The binder covered a patch of β-strands and an adjoining loop on the target, a bacterial DUF4440 domain-containing protein. This surface mixed aromatic and aliphatic side chains with polar ones, including several arginines. All structures and effects on binding were computed predictions, not measurements.

Target sequence: MTRVTVAALSLVLGTALLAHAQESGLESTIARFAASWNRGDAGTIASFVASAGVSLELDDGPAGPLGSRQAAAALRRMFEGHETVSVRPGTVRIVGGAPQRAYGQLDWRVRARGTTVTERRTVFIALVREPAGWRITHIRLLR

Starting nanobody (VHH): QVQLVESGGGLVQPGRSLRLSCAASGYIDEFMVMAWYRQAPGKQRELVASIYGNWLRNYADSVKGRFTISRDNGKNTVYLQMNSLKPEDTAVYYCNVDNKDYWGQGTQVTVSS

Predicted starting complex, target first:
Amino acid sequence: MTRVTVAALSLVLGTALLAHAQESGLESTIARFAASWNRGDAGTIASFVASAGVSLELDDGPAGPLGSRQAAAALRRMFEGHETVSVRPGTVRIVGGAPQRAYGQLDWRVRARGTTVTERRTVFIALVREPAGWRITHIRLLR
Amino acid sequence: QVQLVESGGGLVQPGRSLRLSCAASGYIDEFMVMAWYRQAPGKQRELVASIYGNWLRNYADSVKGRFTISRDNGKNTVYLQMNSLKPEDTAVYYCNVDNKDYWGQGTQVTVSS
């Protein structure tokens, strides 16, 4: 078997490995995002912000695109008003294109501080594939 | 199983507009991404626009400002409004849900003098 055959196998294997790494990197990013949301860890969430910034649509209205520092500040303010009961990741969708994009949701059970009523909120997130990994481009709170 | 039927294509002159429609049958929830792709002869299929829910839209750089994706509230229909059409927009246009390997026949758009 010639070097051409080895090169072809390496190219196919390289492509498959890149696709697999993109998939597991996304699941890891969503899991870390969900865990950070559950802790109210605005700083860690902000570390996932895309290079072009993140658009936030929180209860105080739309903002952005924001850089990591501004995003952390906005998220910190939001978390100060809420007590998280639980966070559960939902289904994630990947959409083609260059760059690739993904969309996901979290099921957020939460109380406003000073109350006893637990609400269920949906946290929408949008992500873009950057060279360093999946990054967050959008976060929107729904009722 | 989701079935997809694209329509609204045609032959138009540069600078004109077309509106594509895609009817999806089967179960589609509000969190599924609907998208338009296009494929020109000899080229790979490329994403043109996507919409998450009915509000979060993304576009290929080549169509930003000219194309608008939208989705009927409460219906399984996605649209692509294509303004200021250029010859390089010539392609078969396909809609898609959640980047699944389910494709309809597509609708031909030809932009030519």
């Amino acid at each position: 078997m010639t070097r051409v055959t080895v090169a072809a196998l390496s190219l196919v294997l390289g492509t498959a490995l890149l696709a697999h790494a993109q998939e597991s990197g996304l699941e890891s990013t969503i899991a870390r995002f969900a865990a950070s949301w559950n802790r109210g860890d605005a700083g860690t969430i902000a570390s996932f912000v895309a290079s072009a910034g993140v658009s936030l649509e929180l209860d105080d209205g739309p903002a952005g695109p924001l850089g990591s520092r501004q995003a952390a500040a906005a998220l910190r303010r939001m978390f100060e008003g809420h007590e998280t009961v639980s966070v559960r990741p939902g289904t994630v969708r990947i959409v083609g294109g260059a760059p690739q994009r993904a969309y996901g949701q979290l099921d957020w059970r939460v109380r406003a501080r000073g109350t006893t009523v637990t609400e269920r909120r949906t946290v929408f997130i949008a992500l873009v594939r950057e060279p360093a990994g999946w990054r967050i481009t959008h976060i929107r709170l729904l009722r | 199983q989701v079935q997809l039927v694209e329509s609204g294509g045609g032959l138009v002159q540069p600078g004109r507009s077309l509106r594509l429609s895609c009817a999806a049958s089967g179960y589609i929830d509000e969190f599924m991404v609907m998208a338009w792709y296009r494929q020109a002869p000899g080229k790979q299929r490329e994403l043109v626009a996507s919409i998450y829910g009915n509000w979060l839209r993304n576009y290929a750089d080549s169509v930003k400002g000219r194309f608008t994706i939208s989705r009927d509230n409460g219906k399984n229909t996605v649209y692509l409004q294509m303004n200021s059409l250029k010859p390089e927009d010539t392609a078969v246009y396909y809609c898609n849900v959640d980047n699944k390997d389910y494709w309809g026949q597509g609708t031909q758009v030809t932009v030519s003098s």

Residues are numbered sequentially along each chain, not by an antibody scheme. Each swap was made in the binder, on the best design so far, and judged against it.

## Design 1: Y52K

Y52K, in CDR2, greatly weakened predicted binding. The tyrosine had rested against target Y103 and F124, whereas the lysine variant could not be placed reliably. A flexible, charged chain was probably a poor partner for these aromatic rings.

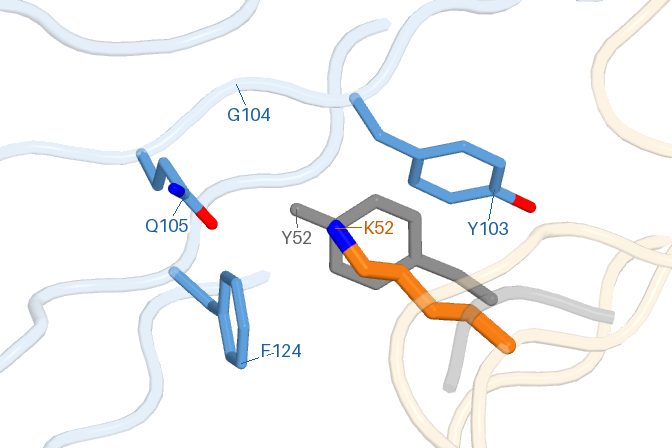
Y52K is shown with the old side chain in gray, the new one in orange, and target residues including Y103, Q105 and F124 in blue. Dashes in these pictures mark polar contacts in a single prediction; the description keeps to bonds found in a majority of the models.

## Design 2: W55E

The W55E variant was predicted to bind far worse. This CDR2 tryptophan had covered target F124, H138 and R140, and no dependable complex emerged with glutamate. Any attraction to the arginine apparently could not replace the broad ring surface.

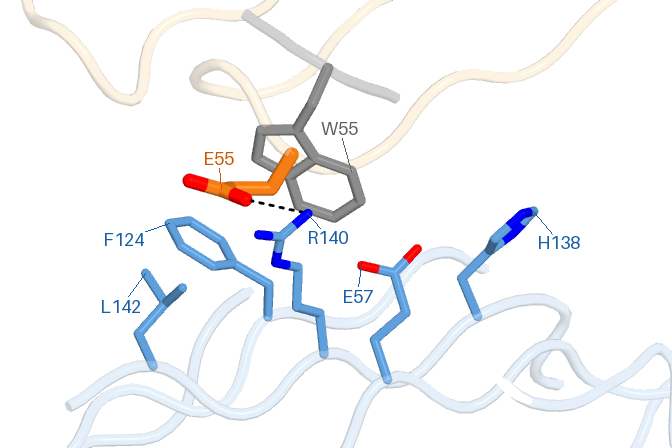
W55E is shown with target F124, H138 and R140.

## Design 3: F31R

F31R, in CDR1, made the modelled binder stickier and was carried forward. Phenylalanine had leaned on target Q105. Arginine hydrogen-bonded to Q105 through its backbone, lay against target T122, and formed hydrogen bonds to T122 and the backbone of target R143. Binder framework Y37 also gained a hydrogen bond to the target V95 backbone. The longer reach to polar partners may have helped.

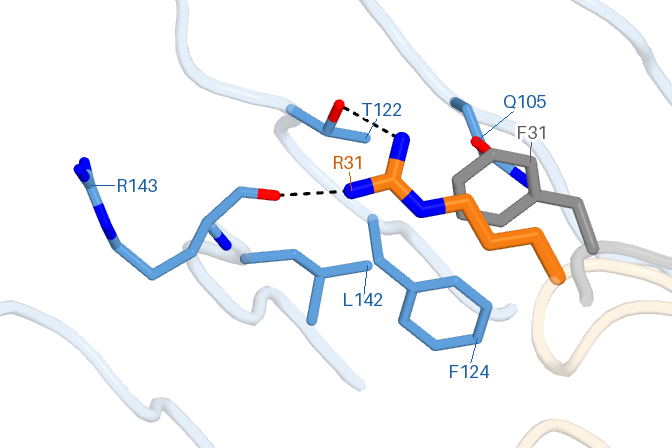
F31R is shown with target Q105, T122 and R143.

## Design 4: L56G

L56G appeared to compromise computed binding severely. The CDR2 leucine had touched target Y103, F124 and H138, and the glycine variant had no convincing placement. Removing the side chain probably emptied a space among those rings and may have loosened the loop.

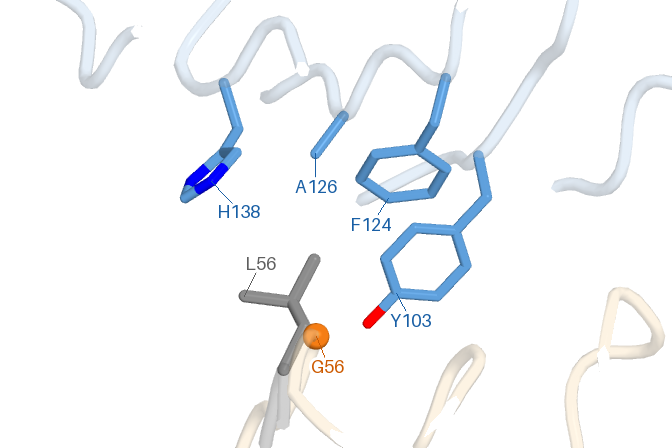
L56G is shown with target Y103, F124 and H138.

## Design 5: N99F

In silico, N99F lowered affinity sharply. The CDR3 asparagine had hydrogen-bonded to the backbone of target I94. With phenylalanine the binding geometry was uncertain, perhaps because a bulky ring did not fit beside that strand.

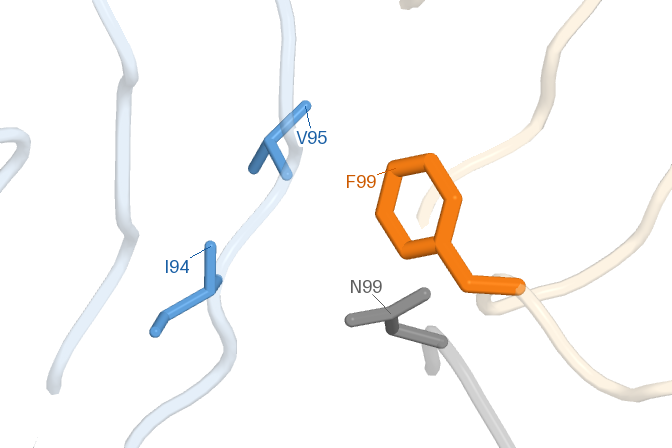
N99F is shown with target I94 and V95.

## Design 6: R31L

R31L weakened predicted binding relative to the best design so far. Leucine simply rested on target Q105. The hydrogen bonds to target Q105, T122 and R143 disappeared, as did that from binder Y37 to target V95. The contacts thus resembled those of the original phenylalanine, suggesting that nonpolar contact here did not replace the polar network.

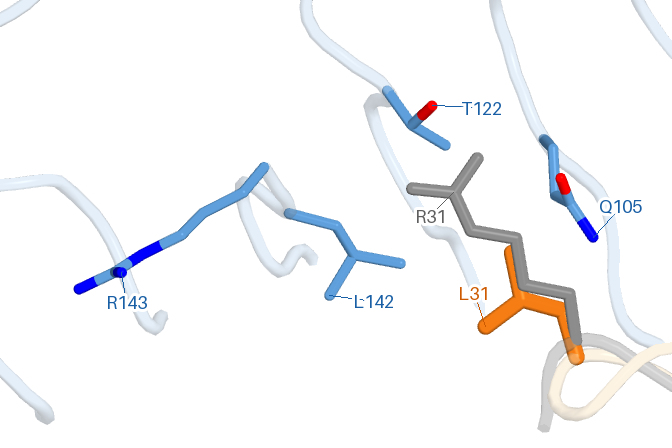
R31L is shown with target Q105, T122 and R143.

## Design 7: W55V/N99W

The W55V/N99W variant was expected to bind far worse. Binder W55 had lain against target F124 and R140, and binder N99 had bonded to the target I94 backbone. The variant gave no trustworthy complex. Lost ring surface in CDR2 and added bulk in CDR3 were both plausible causes, but could not be separated.

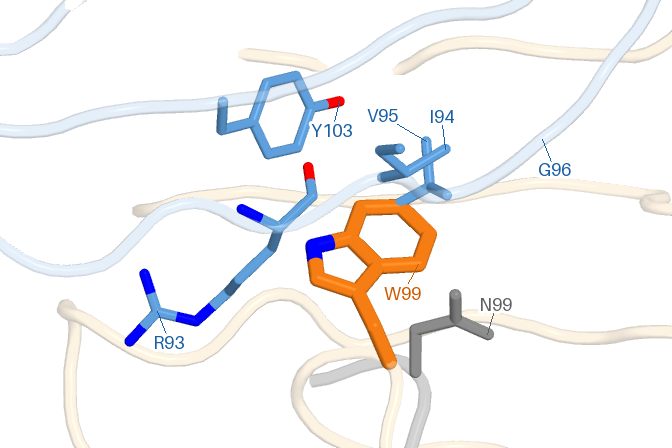
N99W is shown with target R93, I94 and V95, with the variant laid onto the earlier design's pose.

## Design 8: Y52W

Y52W left the binder less sticky in the prediction. Tryptophan kept contact with target F124 but lost tyrosine's contact with target Y103 and its hydrogen bond to target Q105. Binder L56 also parted from F124. The larger ring seemed to disturb the local fit, so aromatic character alone was not enough.

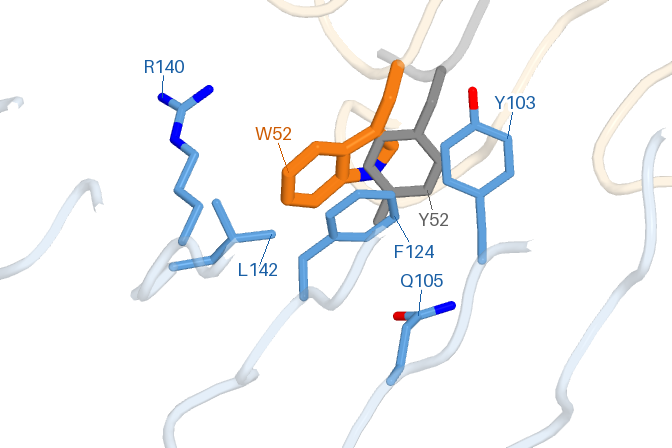
Y52W is shown with target Y103, Q105 and F124.

## Design 9: N99P

N99P appeared to impair modelled binding severely. Asparagine had bonded to the target I94 backbone, while the proline variant could not be positioned with confidence. Proline lacks an amide hydrogen and restricts the backbone, which may have prevented a suitable CDR3 shape.

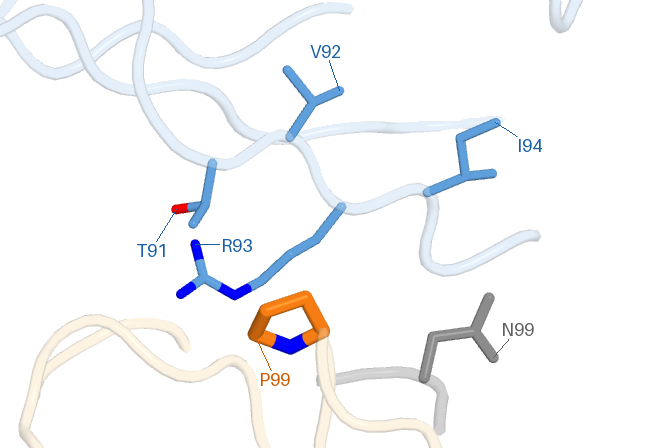
N99P is shown with target V92, R93 and I94, with the variant laid onto the earlier design's pose.

## Design 10: Y52L

Y52L was predicted to lower affinity. Leucine still touched target Y103 and F124 but could not make tyrosine's hydrogen bond to target Q105. Binder R31 gained contact with F124 while binder L56 lost it. Together with the lysine and tryptophan results, this suggested that both tyrosine's shape and its hydroxyl mattered.

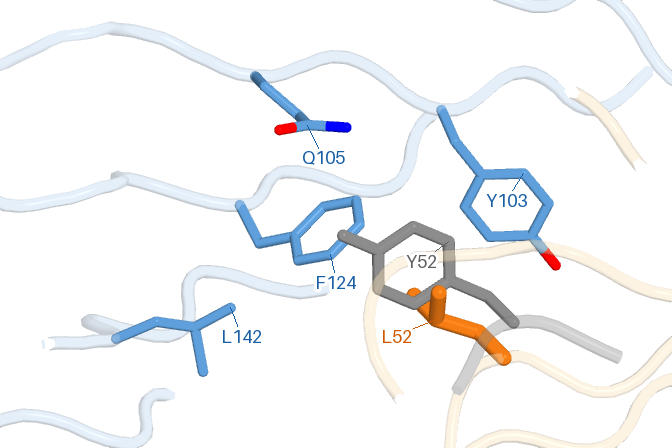
Y52L is shown with target Y103, Q105 and F124.

## Design 11: R31L/D98N

R31L/D98N weakened computed binding. Leucine met target T91 and Q105 without arginine's hydrogen bonds. In CDR3, neutral asparagine stayed against target R93 but lost aspartate's salt bridge. Because R31L had been unfavorable alone, the contribution of D98N remained unclear.

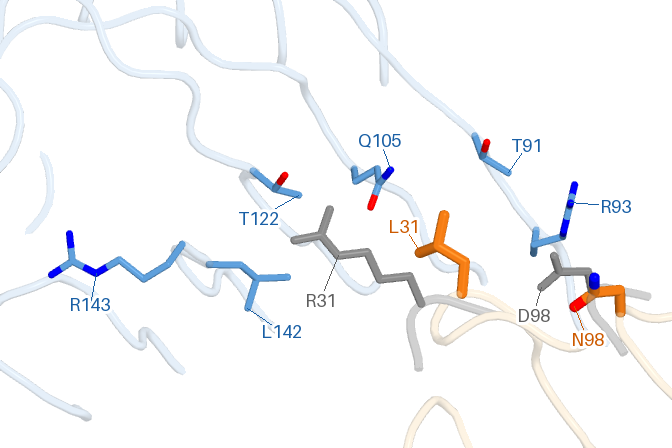
R31L/D98N is shown with target T91, R93, Q105 and T122.

## Design 12: D98W

The D98W variant was predicted to bind worse. Tryptophan spread over target T91, V92 and R93 but gave up the salt bridge to R93. Binder L47 and Y52 lost contact with target G97 and Y103, respectively, and binder N99 lost its bond to target I94. Wider local coverage apparently did not repay these losses.

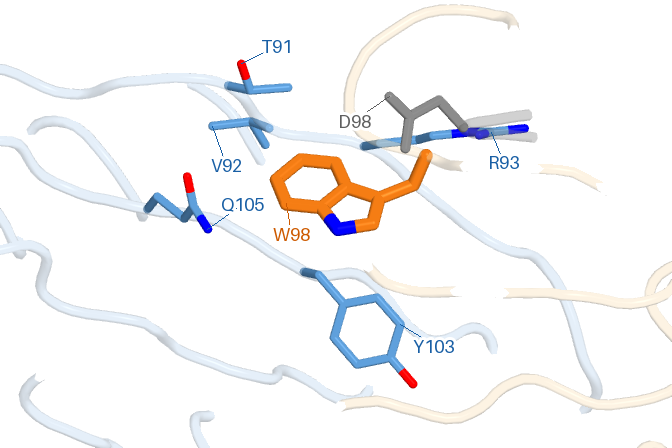
D98W is shown with target T91, V92 and R93.

## Design 13: V33Y

V33Y, in CDR1, made the modelled binder far less sticky. Tyrosine touched target V95 and Y103 just as valine had, but binder Y52 separated from Y103, and binder D98 lost its salt bridge to target R93. The larger side chain probably crowded neighboring contacts apart.

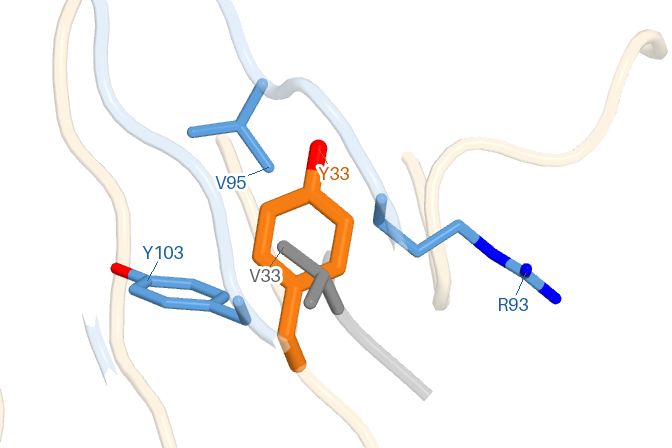
V33Y is shown with target R93, V95 and Y103.

## Design 14: N99G

N99G appeared to boost predicted binding and was kept alongside F31R. Glycine gave up the hydrogen bond to the target I94 backbone and made no persistent contact, so the contacts did not explain the gain. Given the results with bulky residues and proline, CDR3 may have benefited from space or backbone freedom here.

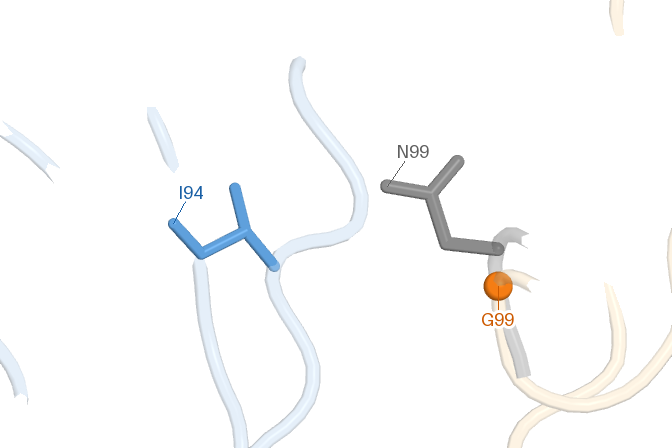
N99G is shown with target I94.

## Design 15: S50N

In silico, S50N in CDR2 lowered affinity. Asparagine retained serine's hydrogen bond to target Y103 and added one to the target V95 backbone. However, binder framework residues Y37 and L47 lost their respective hydrogen bond and packing with V95. The new bond may have come at the expense of existing contacts.

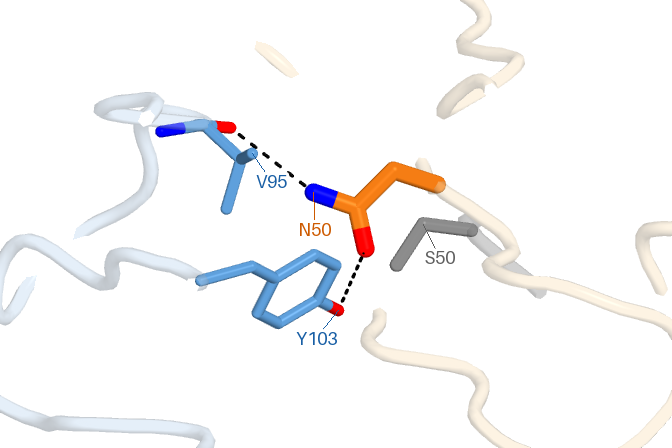
S50N is shown with target V95 and Y103.

## Design 16: R31P

R31P improved predicted binding and was carried forward with N99G. Proline made no lasting target contact, giving up arginine's interactions with target Q105, T122, L142 and R143. Hydrogen bonds from binder Y37 to target V95 and from the binder D98 backbone to target R93 also disappeared. However, binder M32 now settled against target T91, R93 and Q105, suggesting that proline reshaped CDR1 to present its neighbor.

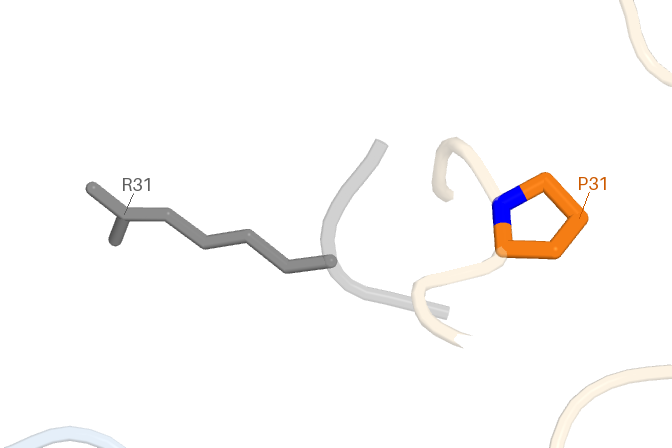
R31P is shown with the old binder laid onto the new pose and no target residue close enough to be drawn.

## Design 17: S50N/R57T

The S50N/R57T variant was predicted to bind better, and both CDR2 swaps were kept. Serine had by now only grazed target V95 and Y103, whereas asparagine pressed against V95 and hydrogen-bonded to Y103. Binder N58 lost its own bond to Y103. Position 57 had no stable target contact before or after. S50N alone had been unfavorable before R31P, so the difference could have reflected R57T, the altered CDR1, or both.

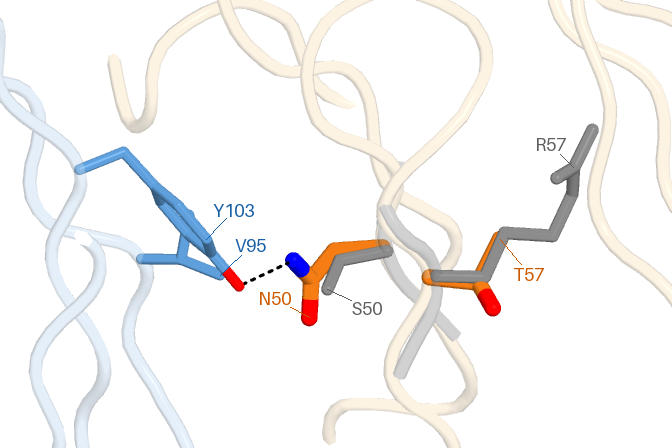
S50N/R57T is shown with target V95 and Y103.

## The resulting design and the target's preferences

The best design overall carried F31P/S50N/R57T/N99G relative to the start. It was predicted to bind far better than the starting nanobody, with a confidently modelled interface.

Final sequence: QVQLVESGGGLVQPGRSLRLSCAASGYIDEPMVMAWYRQAPGKQRELVANIYGNWLTNYADSVKGRFTISRDNGKNTVYLQMNSLKPEDTAVYYCNVDGKDYWGQGTQVTVSS

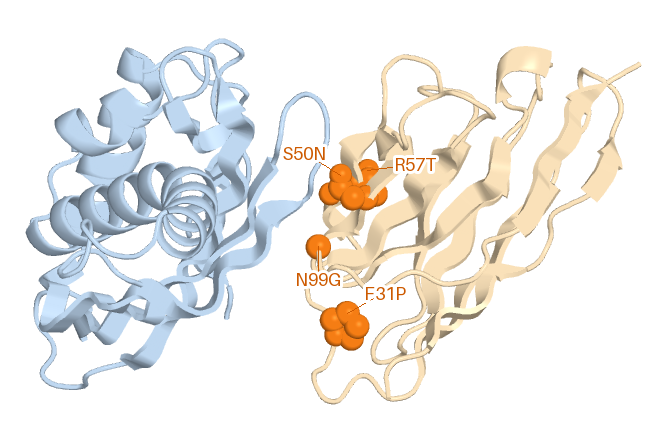
The final complex is shown with the target in pale blue, the binder in pale orange, and side chains that differ from the start as orange spheres.

The predictions favored aromatic and nonpolar CDR2 side chains over the target's ring-rich patch. Binder Y52 met target Y103 and F124 and bonded to Q105, binder W55 covered target F124 and R140, and binder L56 sat among target Y103, F124 and H138. Around target V95, they favored compact valine at binder position 33, accompanied by framework L47 and, in the final context only, N50. An acidic side chain at binder position 98 appeared to suit target R93, although binder K100 remained a nearby like charge. Binder Y37 and N58, never varied, supplied hydrogen bonds to the target G96 backbone and target R101.

The predictions also favored residues that probably acted through loop shape: proline at 31, which left binder M32 against target T91 and R93, and glycine at 99. They argued against replacing tyrosine at 52, trading the large nonpolar side chains at 55 or 56 for charge or empty space, adding bulky rings at 33, 98 or 99, and placing proline at 99.